Tuning a helical minibinder against a GAF domain-containing protein

The binder covered a surface of a GAF domain-containing protein made up of glycine-rich loops, valines on neighbouring strands, tryptophans and a scattering of charged side chains. Nothing was tested at the bench, so all structures and binding effects here are predictions.

Target sequence: MIDDLPVMIPDAAEKRARYGAARERLHALWAGEPDAIARMAGAACVLHEAMPHAFWTGFYRVVGGGLVIGPYQGTPGCSRIGWGKGVCGTAWASGETQVVADVHAFPGHIACDGRAESEIVVPVKDGRGTVVAVFDVDSAEKAAFDEVDREELERIFAGWG

Starting binder, 69 residues: NNNNHHQQEVRREIAFLKEELKEAKKRLAELQAEMASGKGDEETKEDIENTKSLIAHLIKQLAKAKAEL

Predicted complex (target, then binder):
Amino acid sequence: MIDDLPVMIPDAAEKRARYGAARERLHALWAGEPDAIARMAGAACVLHEAMPHAFWTGFYRVVGGGLVIGPYQGTPGCSRIGWGKGVCGTAWASGETQVVADVHAFPGHIACDGRAESEIVVPVKDGRGTVVAVFDVDSAEKAAFDEVDREELERIFAGWG
Amino acid sequence: NNNNHHQQEVRREIAFLKEELKEAKKRLAELQAEMASGKGDEETKEDIENTKSLIAHLIKQLAKAKAEL
């Protein structure tokens, strides 16, 4: 058994293939499933598998005027994040995906886990365009996320609402 | 029919936005009380400004949703 294959940042073609497969799985899992927590749990699982370089993949939900941790894969993170705070709060406030090549250069970064070096956060919008959650992925490698991740994840979550 | 389904979706969004606005206003009042009691610091001031920004955003989104009824 080869159990020591290096975990590497996939190139663009491999990223697109992995996201394509994930999108097909999520379309099937989300079909006929109205419950947001169930949909988030499936998405965290499927997308964490698609991104082998990520150590944390999950959601923060808009609840009670803040972001509250939702379904995730990885080690425990921050329980709550404020509007406009950190990468997640900025994604919520701006309504735009945040692709952060170096978290140490991001003003106001919240280090929920000290391993984080790069991060992507995608706003999850309802059918009316209101941000109801953010999808957050952390990597211990700098510049793990790029335009391919942004495009593919936005395409996946366009099907959310 | 499609108009009734659309109206239900808009009403659900309005209910969500109203609840979020209520909670944000409650949070703002709590932060302002901290400042008034002398317990506030620079982070409290930043949180006040962020909460005001959230309230403005929610008011704008709520007005947008109501216009679709």
């Amino acid at each position: 058994m080869i159990d020591d294959l290096p975990v590497m940042i996939p190139d663009a073609a491999e990223k697109r293939a992995r996201y394509g497969a994930a999108r097909e799985r999520l379309h099937a899992l989300w079909a006929g499933e109205p419950d947001a927590i169930a949909r988030m749990a499936g998405a965290a699982c499927v997308l964490h598998e698609a991104m082998p370089h990520a150590f944390w993949t999950g959601f923060y939900r808009v609840v009670g005027g803040g972001l509250v941790i939702g379904p995730y894969q990885g080690t425990p993170g921050c329980s709550r994040i404020g509007w406009g705070k950190g990468v997640c709060g900025t994604a919520w406030a701006s309504g735009e995906t945040q692709v952060v090549a170096d978290v140490h250069a991001f003003p106001g970064h919240i280090a929920c886990d000290g391993r984080a070096e790069s991060e992507i956060v995608v706003p999850v919008k309802d059918g009316r365009g209101t941000v109801v959650a953010v999808f957050d992925v952390d990597s211990a490698e700098k510049a793990a996320f790029d335009e391919v991740d942004r495009e593919e994840l936005e395409r996946i979550f366009a099907g959310w609402g | 029919n499609n108009n009734n389904h659309h109206q239900q979706e808009v009403r659900r969004e309005i209910a969500f936005l109203k609840e979020e606005l209520k909670e944000a206003k409650k949070r703002l009042a709590e932060l302002q009380a901290e400042m008034a009691s002398g317990k506030g610091d620079e982070e409290t001031k930043e949180d006040i400004e962020n909460t005001k920004s959230l309230i403005a955003h929610l008011i704008k989104q709520l007005a947008k949703a109501k216009a679709e009824l």

At the start, binder helix 1 ran from target R128, past V132 and V62, to the loop at G64 and G65. Helix 2 lay across target W83 and W92, with salt bridges to K85 at one end and R128 at the other. Every swap was made in the binder, on the best design so far, called the template.

Step 1 paired E20→L with D47→Y, and the predicted bond with the target was far weaker than in the template. E20 on helix 1 had hydrogen-bonded to the backbone of target G64 and G65, and D47 on helix 2 had formed a salt bridge with target K85. Neither replacement offered the same chemistry, so either may have been responsible. The variant could not be placed reliably and was dropped.

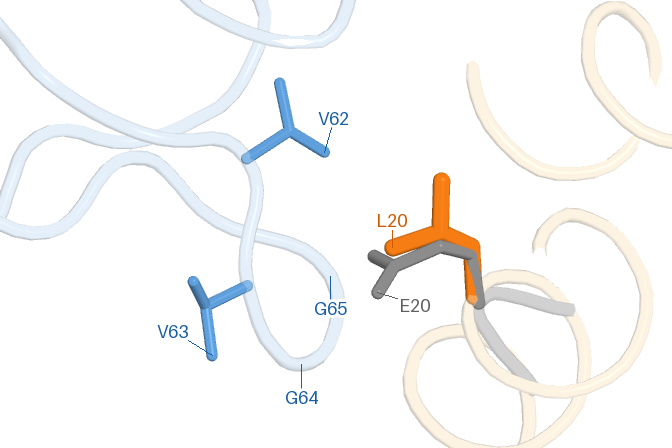
E20→L laid onto the template's pose, with the old side chain gray, the new one orange and target V62, V63, G64 and G65 blue. Only one of the repeated predictions is pictured each time, with dashes for its possible hydrogen bonds; the description keeps to bonds found in a majority of the models.

Step 2 brought in L54→Y, and modelled binding appeared greatly enhanced. The tyrosine on helix 2 rested against target G65, W83 and W92, as leucine had, while binder N50 gained a hydrogen bond to the W83 backbone. With the same neighbours at position 54, the gain may have come from how the helix settled. This became the template.

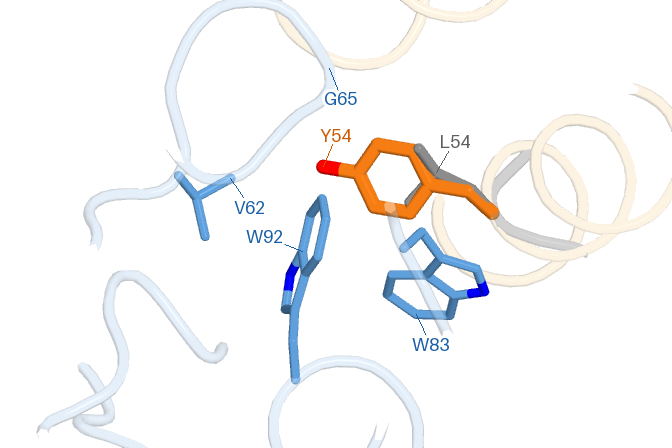
L54→Y beside target V62, G65, W83 and W92.

When E68→K was modelled in step 3, the complex was strongly destabilized. E68, at the end of helix 2, had formed a salt bridge with target R128, and lysine presumably turned attraction into repulsion. No trustworthy binding arrangement emerged, and E68 stayed.

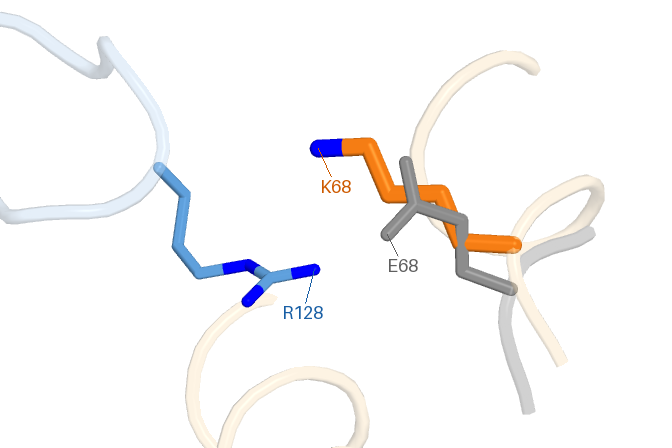
E68→K with target R128.

Step 4 combined N4→E, E13→S and N50→S, and the bottom line was improved predicted binding. On helix 1, E13 had bridged to target R128 but sat near the negative charge of target D126. Serine hydrogen-bonded to D126 instead and kept the bond to target T130, while binder Q61 and A65 reached R128. Position 4 made no lasting contact either way, S50 gave up the backbone bond to target W83, and binder E43 lost its bridge to target K85. Relief of repulsion was a plausible cause, though not isolated. All three swaps were carried forward.

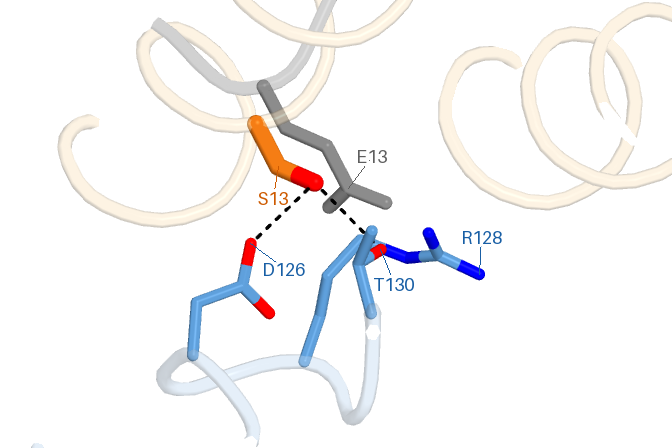
E13→S among target D126, R128 and T130.

The S53→G variant of step 5 was predicted to be neither noticeably stronger nor weaker than the template. Glycine lost the hydrogen bond from helix 2 to target W83, but binder S50 picked up one to that residue's backbone, perhaps compensating. The template was unchanged.

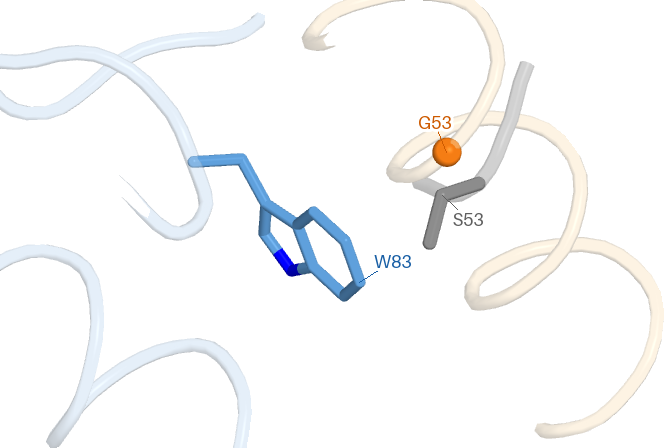
S53→G next to target W83.

In the Y54→A variant of step 6, the computed bond with the target was stronger than in the template. Alanine still touched target G65 and W83 but no longer reached W92. Binder E9, E20 and S53 settled against target G127, V63 and W83, respectively, while E20 and E23 gave up some contact with the target's G64–G65 loop. Since tyrosine had beaten leucine and alanine now beat tyrosine, size alone explained little, and the helices may have reseated. A54 was kept.

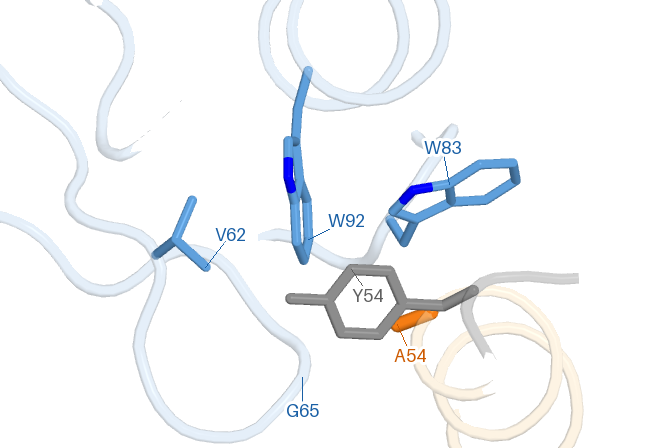
Y54→A beside target V62, G65, W83 and W92.

With E9→L, S13→D and A54→Y present in step 7, predicted binding appeared sharply diminished. Leucine on helix 1 lay against target R128 instead of G127, aspartate put a negative charge back beside target D126, and tyrosine regained target W92. Binder F16 and L17 lost touch with target V132 and T130. The blame could not be apportioned from this variant alone, and it was discarded.

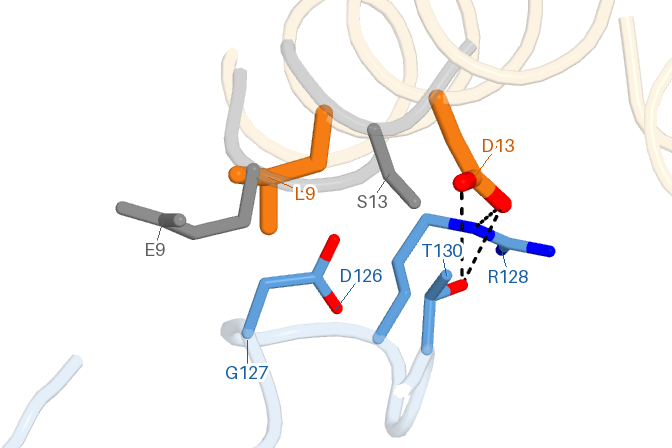
S13→D and E9→L with target D126, G127, R128 and T130.

When step 8 modelled S13→D alone, the complex was heavily destabilized. Aspartate kept the hydrogen bond to target T130 but replaced the one to D126 with a like-charge encounter, and binder E9, L17 and Q61 lost contacts. This swap was enough for a large loss, suggesting that the site disfavored an acid. S13 stayed.

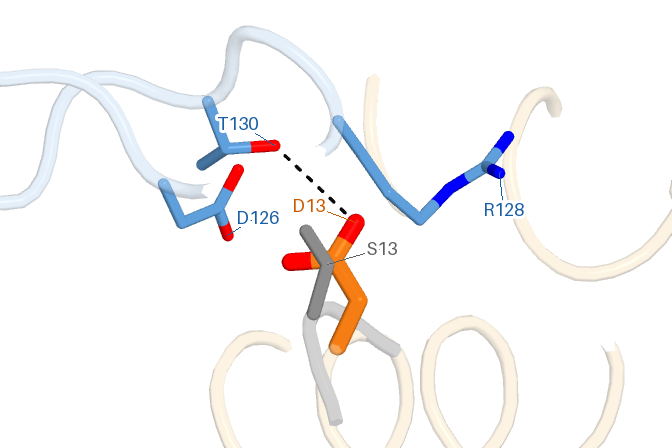
S13→D among target D126, R128 and T130.

The bottom line on E9→L alone, in step 9, was essentially unaffected predicted binding. Leucine leaned on target G127 just as glutamate had, so that contact apparently needed no charge. The template kept E9.

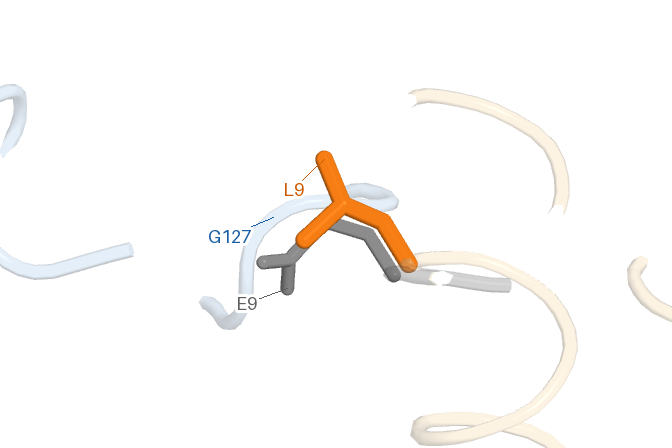
E9→L next to target G127.

Step 10 built E9→R, F16→L and S53→A into the template and gave a much weaker predicted binder. F16 on helix 1 had covered target V62, T130 and V132, while E9 and S53 had touched target G127 and W83. Losing the broad aromatic ring may have mattered, but with three swaps and no dependable pose the cause remained open. None was kept.

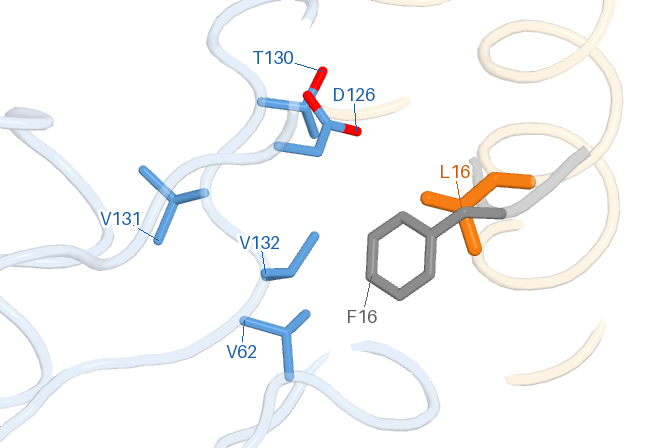
F16→L with target V62, D126, T130, V131 and V132.

In the E20→D variant of step 11, the bond with the target was predicted to be weaker. Aspartate hydrogen-bonded to the backbone of target G64 and G65 but lost glutamate's packing against V63. The longer side chain probably served better by both reaching the loop and lying along the strand. E20 stayed.

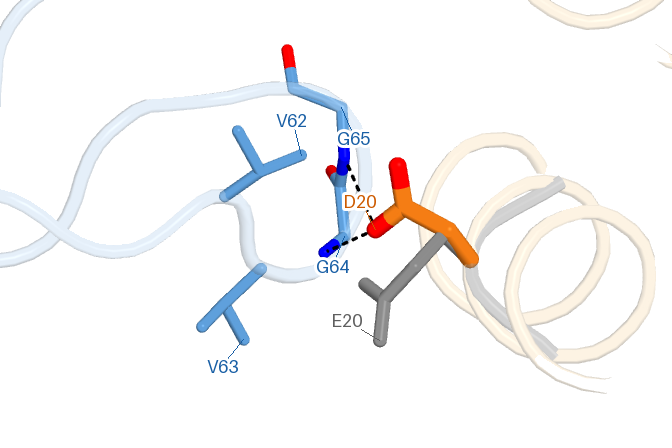
E20→D beside target V62, V63, G64 and G65.

With L17→F, R27→K and S50→A in step 12, modelled binding appeared greatly diminished. On helix 1, phenylalanine kept the contact with target T130 and lysine only grazed the target's G64 loop. On helix 2, alanine touched target W83 and K85 as well as G82. However, binder S13 traded its hydrogen bonds to target D126 and T130 for one to R128, possibly because of the bulkier ring a turn away. The variant was set aside.

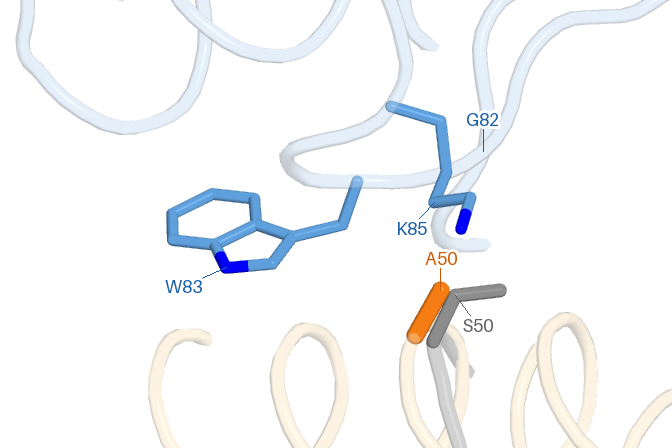
S50→A with target G82, W83 and K85.

When H6→Y and S53→G were modelled in step 13, the complex was stabilized. Histidine, early in helix 1, had made no persistent contact, whereas tyrosine lay against target R128, a pairing that suits an aromatic ring. Glycine hardly reached target W83. S53→G had been neutral on an earlier template, which made tyrosine the likelier contributor without proving it. Both entered the template.

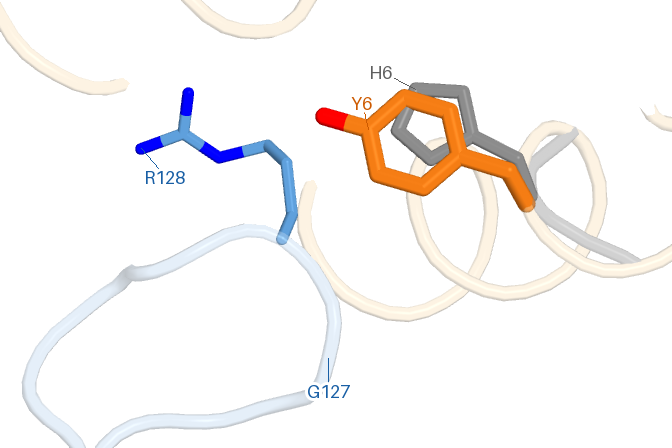
H6→Y beside target G127 and R128.

For K64→Y in step 14, the bottom line was about the same computed binding. Both side chains on helix 2 merely brushed target R128, so the ring probably had little to work with. Binder K64 was retained.

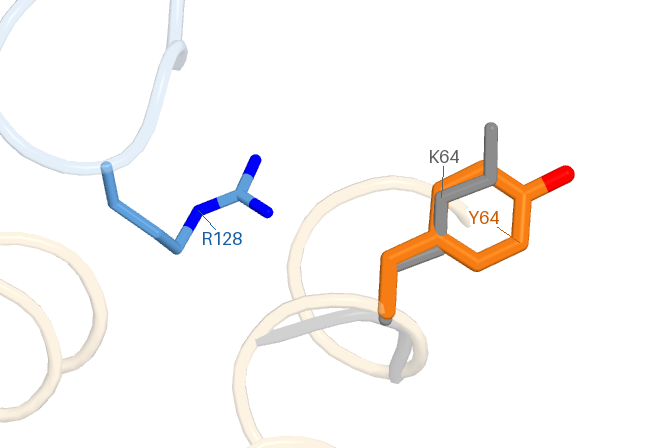
K64→Y with target R128.

The step 15 variant, carrying F16→R and E23→N, was predicted to be the weaker binder. Arginine formed a salt bridge with target D126 and still touched V132, but left V62 and T130. Binder position 23 only skimmed target G64 either way. The new charge pair seemingly did not repay the lost packing, and the template stood.

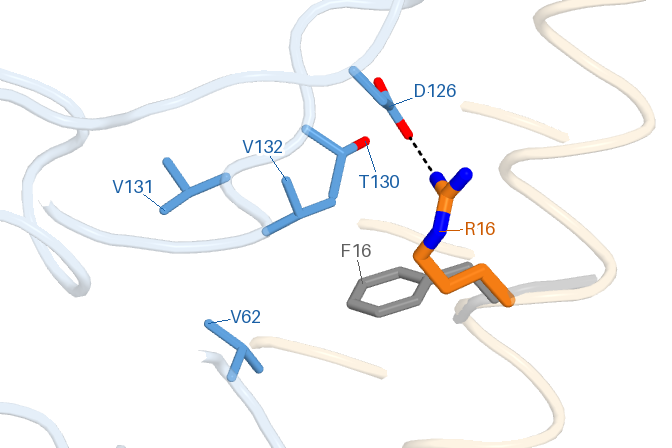
F16→R with target V62, D126, T130, V131 and V132.

In the step 16 variant, with E9→L and E20→R, the expected bond with the target was far weaker. No convincing pose was found. E9→L had been neutral earlier, so suspicion fell on arginine, which was poorly suited to replace glutamate as a hydrogen-bond acceptor at the target G64 backbone. Both swaps were dropped.

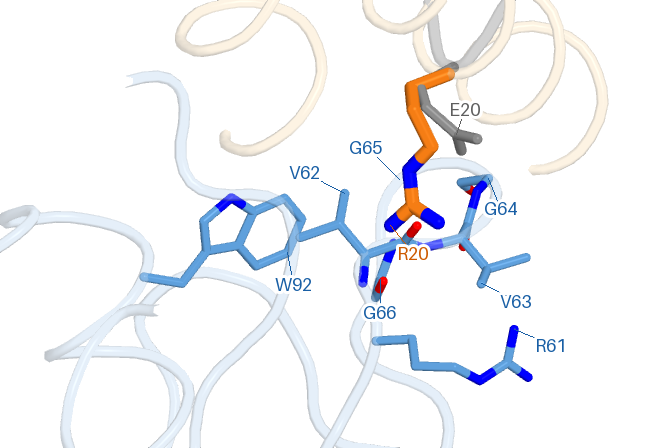
E20→R laid onto the template's pose, near target V62, V63, G64 and G65.

In the presence of V10→E in step 17, predicted binding appeared diminished. Valine on helix 1 had rested against target R128, and glutamate formed a salt bridge with it. Meanwhile binder Q61 and A65 lost their hold on R128, and binder E9 shifted to it from target G127. The added acid may have disturbed an already well-surrounded arginine. V10 stayed.

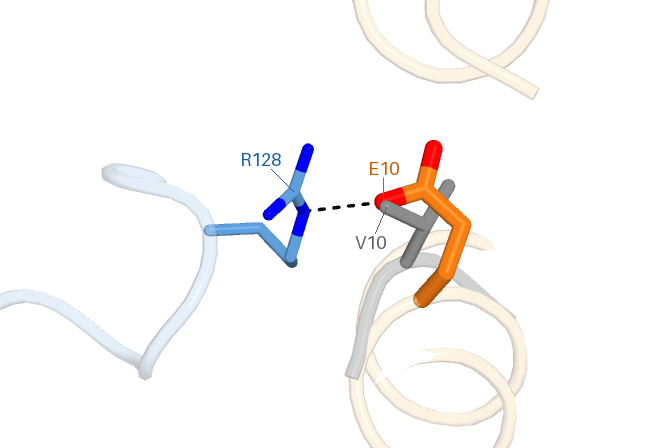
V10→E next to target R128.

The best design was therefore the one from step 13, carrying N4→E, H6→Y, E13→S, N50→S, S53→G and L54→A. It was predicted to bind far better than the start, with a confidently modelled interface.

Final sequence: NNNEHYQQEVRRSIAFLKEELKEAKKRLAELQAEMASGKGDEETKEDIESTKGAIAHLIKQLAKAKAEL

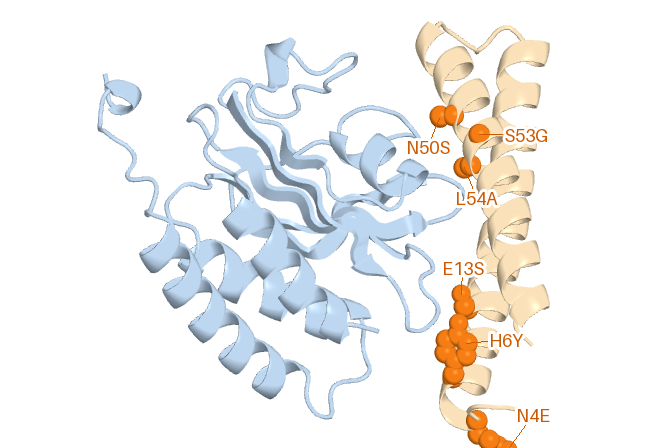
The whole final complex, with the target pale blue, the binder pale orange and side chains that differ from the start as orange spheres.

Overall, the predictions favored enclosing target R128 with both binder helices: packing from Y6, V10 and A65, a hydrogen bond from Q61 and an acid at 68. They favored a small neutral hydroxyl at binder position 13 facing target D126 and T130, an aromatic ring at 16 over target V62 and V132, and glutamate at 20 reaching the target G64 backbone. Around target W83, the preferred binder used S50, A54 and H57, while its positions 9, 53 and 64 tolerated some change. The swaps to avoid, by these predictions, were an acid at 10 or 13, a positive charge at 68, a shorter acid at 20 and, on the evidence of combined swaps, leucine or arginine at 16 or 20.